The target is dihydroorotase from Christiangramia, possibly just one domain of it.

Target sequence: MKKFCFVSMLLIFFISFSANAQNSFNDIKVGETLIIQDSEQYQYSHIDFPRPNFIIKTGGIADYKKLVGTRVVVTRIETEGEETRVSLKRKDGKKFFGSFALVSANLEKAITSGELKR

Starting minibinder: DEEEIKDFKEMAKIFEDMAEYYKEENPGNPEKIKLVEELEKLIREFERLIEEGASVEELDKILKKMFDLLKKIQN

Folding the sequences together gives this model.
Amino acid sequence: MKKFCFVSMLLIFFISFSANAQNSFNDIKVGETLIIQDSEQYQYSHIDFPRPNFIIKTGGIADYKKLVGTRVVVTRIETEGEETRVSLKRKDGKKFFGSFALVSANLEKAITSGELKR
Amino acid sequence: DEEEIKDFKEMAKIFEDMAEYYKEENPGNPEKIKLVEELEKLIREFERLIEEGASVEELDKILKKMFDLLKKIQN
């Protein structure tokens, strides 16, 4: 008498993965400005920032929250299969955490997840 | 462990990208290009040591040299 229809709850979560965000990336070029957004995690999942232990070894402060709102410029675009990777520098000419001129990102995943904004 | 190896490989890629960037950004600066070429040599040694399963201590020593050289390039 304590039977729940568990199957219908499992079907609902498959709908959201079909979101058609793919079209918005084809026109991003070298020189394009993007904006770092808040991550839902302490660290970013789709922007390859150095890990905290490496930042600290250089005398930097591993405070990813201070990245929110930072304008970045695409310096390089590499497409392999369906993945587009971009290299990003800070628009203000400063280095990430004082030492890192560039970071890499999965462009599509970073924008879709909300970690980067056009 | 596997996560540590991944972290060191990610650092190697970051340094590869920075070395290429600084070489492209300094075409008329032979002294800086020489420093970047020294960094590229350290990056290749770092990558070789990762593949050979070198200790964290050994990898950290090379990584420190890579950062020291990067500071010279960035000044």

All structures and binding changes here are computed, not measured in the lab.

In the starting binder, K71 grazes the target's T58, while Q74 rests on the target's K95 and hydrogen-bonds to its S99 backbone. Assuming the K71Q, Q74T mutant were built, would it outbind this first template?

Result: Probably not; it is predicted to fall short, and the template stays. Q71 finds no steady partner. T74 still meets K95 but loses the hydrogen bond, perhaps because threonine is too short.

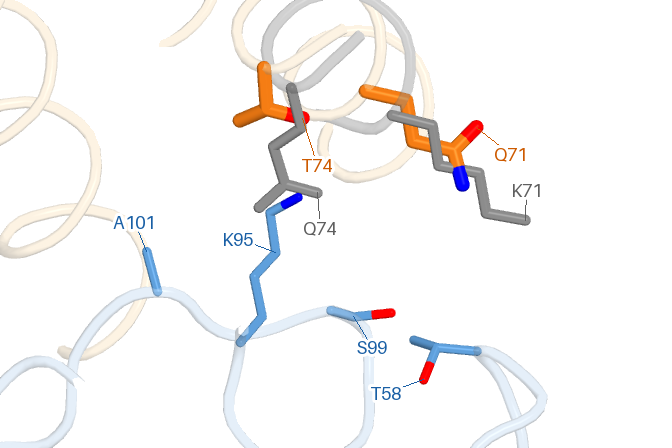
Q74T and K71Q near the target's T58, K95, S99 and A101, with old side chains gray, new ones orange and target residues blue. Each close-up shows one of several predicted models, with close polar atoms joined by dashes; the description keeps to bonds found in a majority of the models.

On the binder's first helix, F8 lies against the target's F54 and E20 forms a salt bridge with the target's R76. Tighter or looser binding after F8Y and E20R?

Result: Much tighter, by prediction, and this mutant becomes the template. Y8 keeps the F54 contact and adds a hydroxyl group. R20 lies against R76 despite their like charges. These contacts do not explain so large a gain.

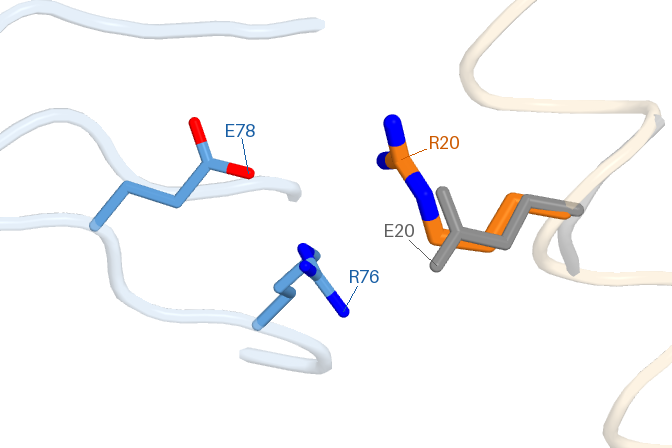
E20R beside the target's R76 and E78.

The template's D7 pairs with the target's R51 and touches its F54, while R20 sits against its R76. Could you say whether D7Q with R20E is favourable for binding?

Result: Neutral, in the model, so the template stays. Q7 touches R51 and F54 without a salt bridge, but the binder's E3 now pairs with R51, and E20 regains R76. These changes may offset one another. Reverting position 20 at no net cost also hints that Y8 matters more than R20.

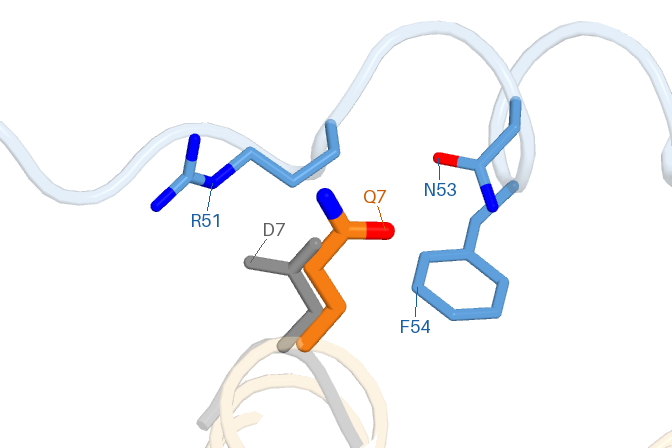
D7Q beside the target's R51, N53 and F54.

Next to R20 and its target neighbour R76, the binder's Y21 lies on the target's K89 and L102. Do R20Q and Y21W leave affinity intact?

Result: No, predicted affinity drops, and neither swap is kept. Q20 hydrogen-bonds to R76, and W21 extends its contacts to the target's T75. However, the binder's Q74 loses its bond to the target's S99 backbone, so the larger ring may disturb the fit elsewhere.

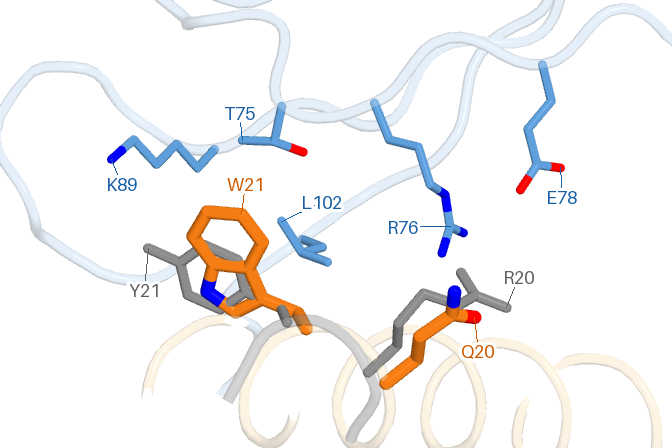
Y21W and R20Q among the target's T75, R76, E78, K89 and L102.

The binder's I14 touches the target's P50 and F100, and L63, on the third helix, touches the target's F54. Does the I14V, L63I mutant bind less well than the template?

Result: Yes, far less well in the prediction, and it is set aside. V14 keeps F100 but no longer reaches P50, while I63 stays on F54. This hydrophobic patch seems sensitive to side-chain length and branching, though either swap could be responsible.

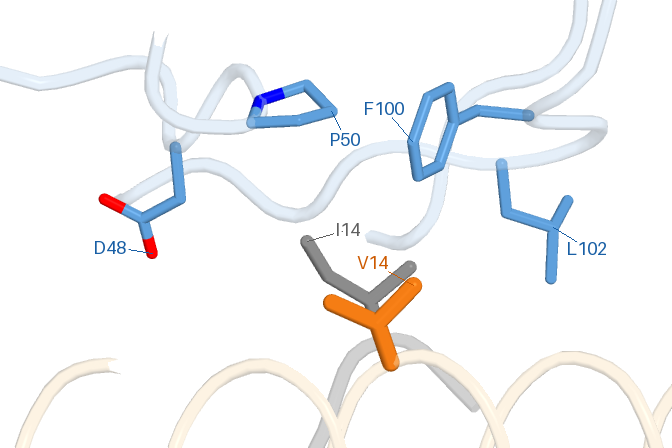
I14V among the target's D48, P50, F100 and L102.

The binder's D60 forms a salt bridge with the target's K57, and Q74 meets the target's K95 and S99 backbone. Would D60N and Q74L compromise the binder's hold?

Result: Yes, severely, according to the model; the template stands. N60 offers K57 only a neutral hydrogen bond, and L74 hardly reaches K95 or S99. Giving up both a charge pair and a backbone bond probably accounts for the loss.

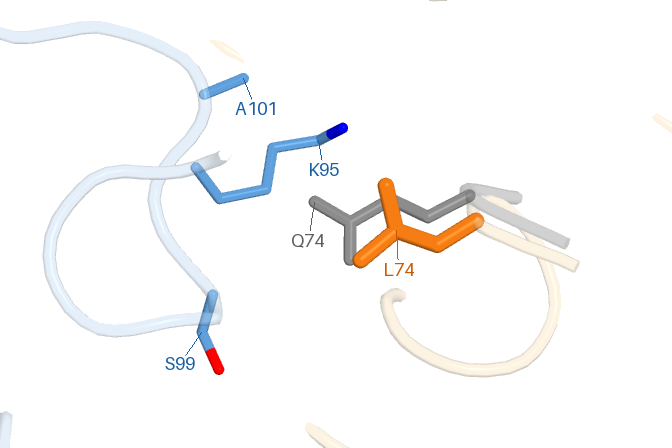
Q74L near the target's K95, S99 and A101.

The binder's D7 contacts the target's R51 and F54, and M18 lies on the target's F100 and A101. If built, would the D7E, M18K mutant beat the template?

Result: Probably not; it is predicted to fall far short and is dropped. The model cannot place it reliably, so new contacts are unknown. Since E7 keeps its charge, a positive lysine beside F100 is the likelier suspect, but that is a guess.

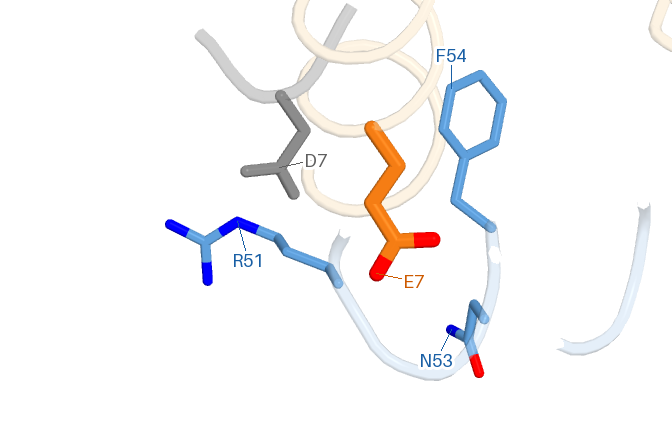
D7E beside the target's R51, N53 and F54.

The binder's Y8 touches the target's F54, Y21 its K89 and L102, and D60 its K57. Tighter or looser after Y8Q, Y21N and D60E?

Result: Much looser, as computed, and the template stays. No dependable bound arrangement emerges. Replacing two aromatic rings with smaller amides plausibly removes too much packing surface, although the longer acid at 60 may contribute.

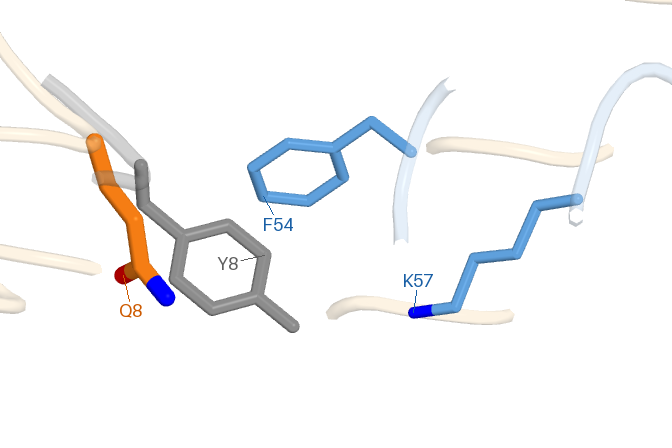
Y8Q near the target's F54 and K57, with the mutant laid onto the earlier design's pose.

In the template, E10 forms a salt bridge with the target's R51, and K71 has no consistent partner. Is E10H with K71R a favourable change?

Result: Yes, it is predicted to be favourable, and both swaps enter the template. H10 rests on the target's D48 and hydrogen-bonds to its backbone, while R71 still has no steady contact. Histidine may suit this loop by supplying both a ring and a hydrogen bond, though its effect is not isolated.

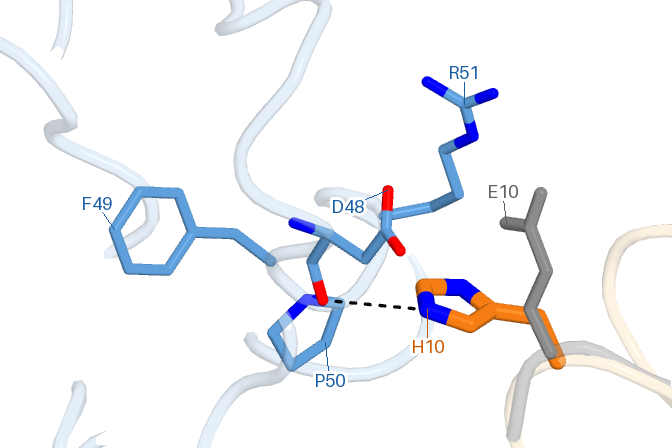
E10H beside the target's D48, F49, P50 and R51.

The binder's Y21 covers the target's K89 and L102, and F67 touches the target's T58 and F100. Do Y21V and F67T preserve affinity?

Result: No, predicted affinity drops sharply, and the template is unchanged. V21 keeps L102 but trades K89 for the target's R76, and T67 reaches only T58. The binder's M18 also leaves the target's A101. Both replacements are probably too small to fill the space the rings occupy.

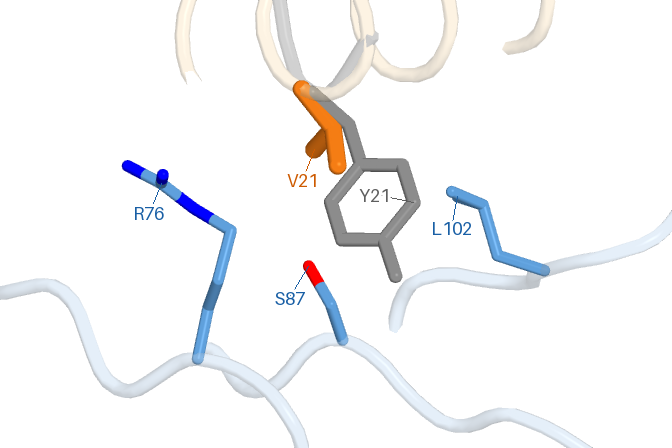
Y21V near the target's R76, S87 and L102, with the old binder laid onto the new pose.

The binder's D7 pairs with the target's R51, D7 and Y8 both touch its F54, and F67 spans its T58 and F100. Does the D7N, Y8F, F67L mutant bind less well?

Result: Yes, the model has it binding far less well, so it is discarded. N7 only brushes R51, F8 has no steady contact, and L67 loses F100. Weakening the hold on both target phenylalanines and a salt bridge together is the likely cause.

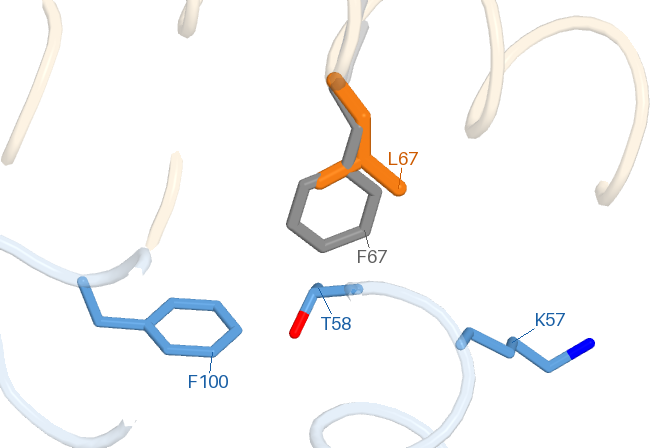
F67L near the target's K57, T58 and F100.

The binder's Y22 rests on the target's A101, and D60 pairs with the target's K57. Would Y22R and D60G compromise the hold?

Result: Yes, a large loss is predicted, and the template stays. R22 brings positive charge near the target's K95, G60 loses the salt bridge, and the binder's M18 slips off A101. Both swaps plausibly worsen the electrostatics against these lysines.

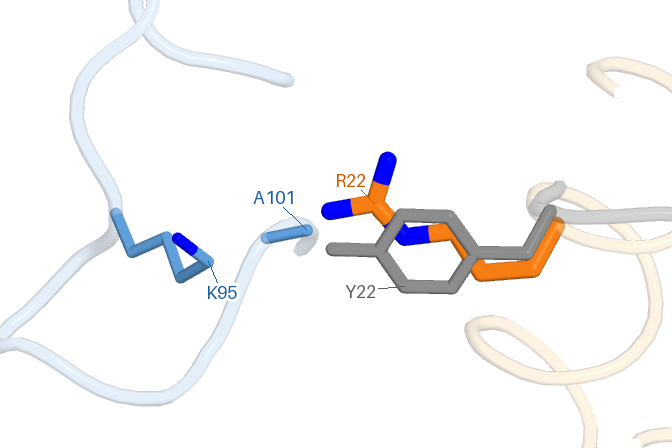
Y22R near the target's K95 and A101.

The binder's Y8 sits on the target's F54, while L70 just grazes the target's S99. Assuming the Y8P, L70Y mutant were built, would it beat the template?

Result: Probably not; it is expected to fall short and is not kept. Y70 touches the target's T58 and bonds to the S99 backbone, but P8 makes no steady contact. The binder shifts, and its D7 and H10 lose their bonds to the target's R51 and D48. Proline may distort the first helix, or the bulkier Y70 may force the move.

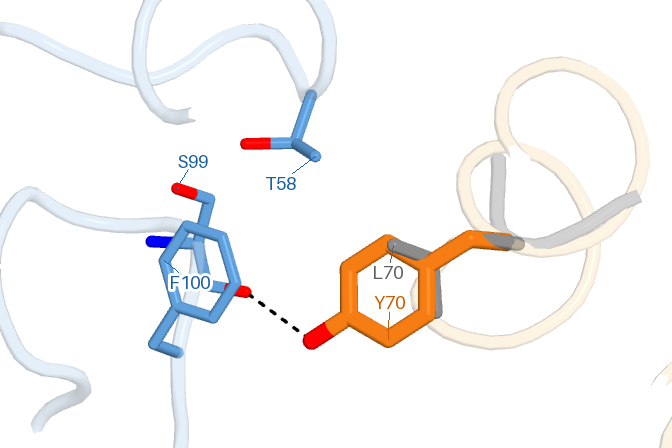
L70Y near the target's T58, S99 and F100, with the old binder laid onto the new pose.

The binder's R20 touches the target's R76, L63 its F54, and F67 its T58 and F100. Tighter or looser after R20G, L63A and F67Y?

Result: Much looser, by prediction; the template remains. G20 and A63 have no steady contacts, and Y67 keeps only T58. Lost hydrophobic packing is a likely reason, and glycine may also destabilise the helix.

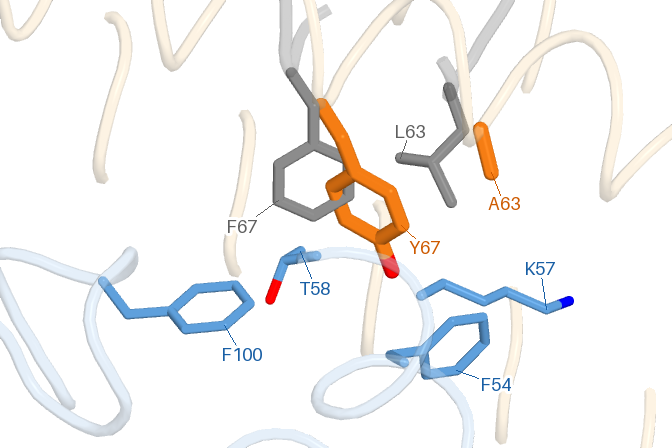
F67Y and L63A near the target's F54, K57, T58 and F100.

The binder's M11 bridges the target's F54 and F100, R20 meets its R76, and Y22 covers its A101. Are M11L, R20K and Y22V favourable together?

Result: No, they are computed to be strongly unfavourable, and none is kept. L11 and K20 retain their predecessors' partners, while V22 loses A101. That points tentatively to the missing ring, although leucine may fit less well than flexible methionine.

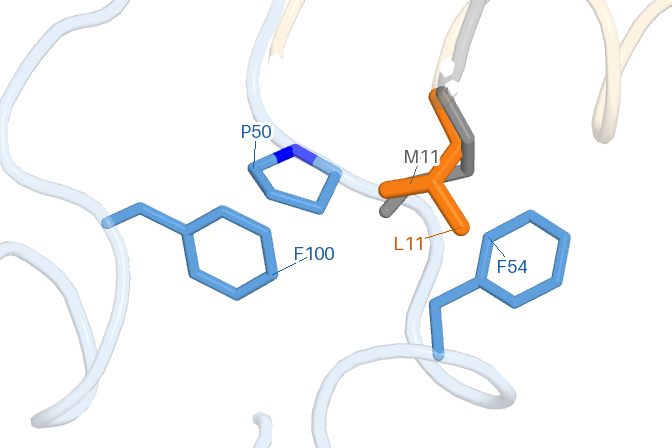
M11L among the target's P50, F54 and F100.

The binder's M18 lies on the target's F100 and A101, K64 has no steady partner, and F67 touches the target's T58 and F100. Do M18E, K64Y and F67M leave affinity intact?

Result: Predicted affinity actually increases, and this mutant becomes the template. E18 keeps both contacts and hydrogen-bonds to the target's backbone at A101 and L102. Y64 lies against the target's K57, to which Y8 now hydrogen-bonds. M67 adds the target's S99 and retains F100, which threonine, leucine and tyrosine all lose. Acid-to-backbone bonds and a flexible hydrophobe plausibly help, but no swap can be credited alone.

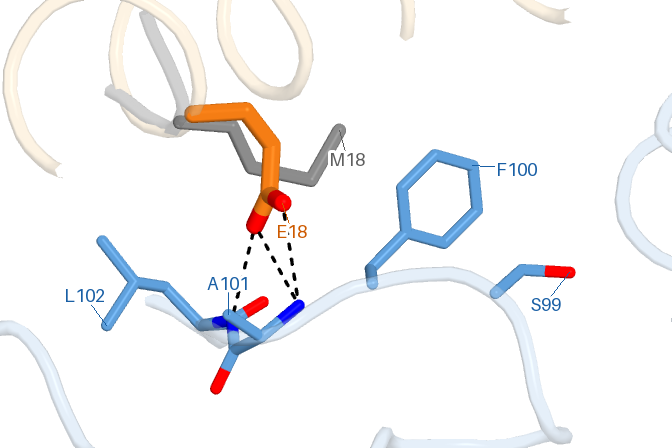
M18E beside the target's S99, F100, A101 and L102.

This last template is the best overall, predicted to bind far better than the start and with a confidently modelled interface. It carries F8Y, E10H, M18E, E20R, K64Y, F67M and K71R. Here R71 hydrogen-bonds to the target's S99 and to its backbone at T58 and G98.

Final sequence: DEEEIKDYKHMAKIFEDEARYYKEENPGNPEKIKLVEELEKLIREFERLIEEGASVEELDKILYKMMDLLRKIQN

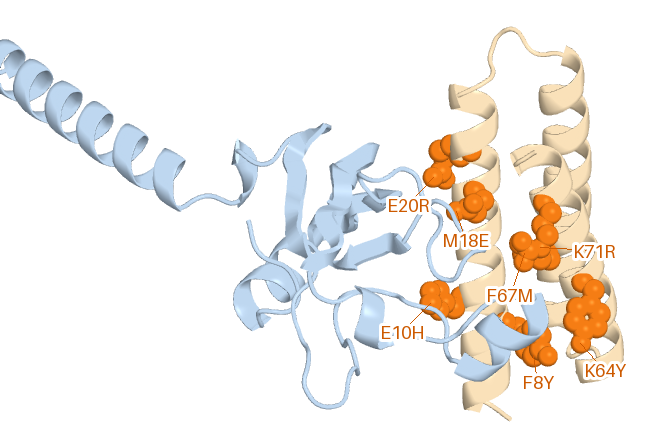
The final complex, with the target pale blue, the binder pale orange and side chains that differ from the start as orange spheres.

The predictions favour hydrophobic cover for the target's P50, F54 and F100, supplied by the binder's M11, I14, L63 and M67, with tyrosines at binder positions 8, 21, 22 and 64. They favour acids at 7 and 60 facing the target's R51 and K57, and side chains that bond to its loop backbone: H10, E18, R71 and Q74. Binder position 20 seems to accept either charge.

Because the swaps come in groups, the cautions are inferences. The predictions argue against shrinking the hydrophobic or aromatic side chains, losing position 67's reach to the target's F100, neutralising D60, placing positive charge at binder positions 18 or 22, and putting proline or glycine in the contacting helices.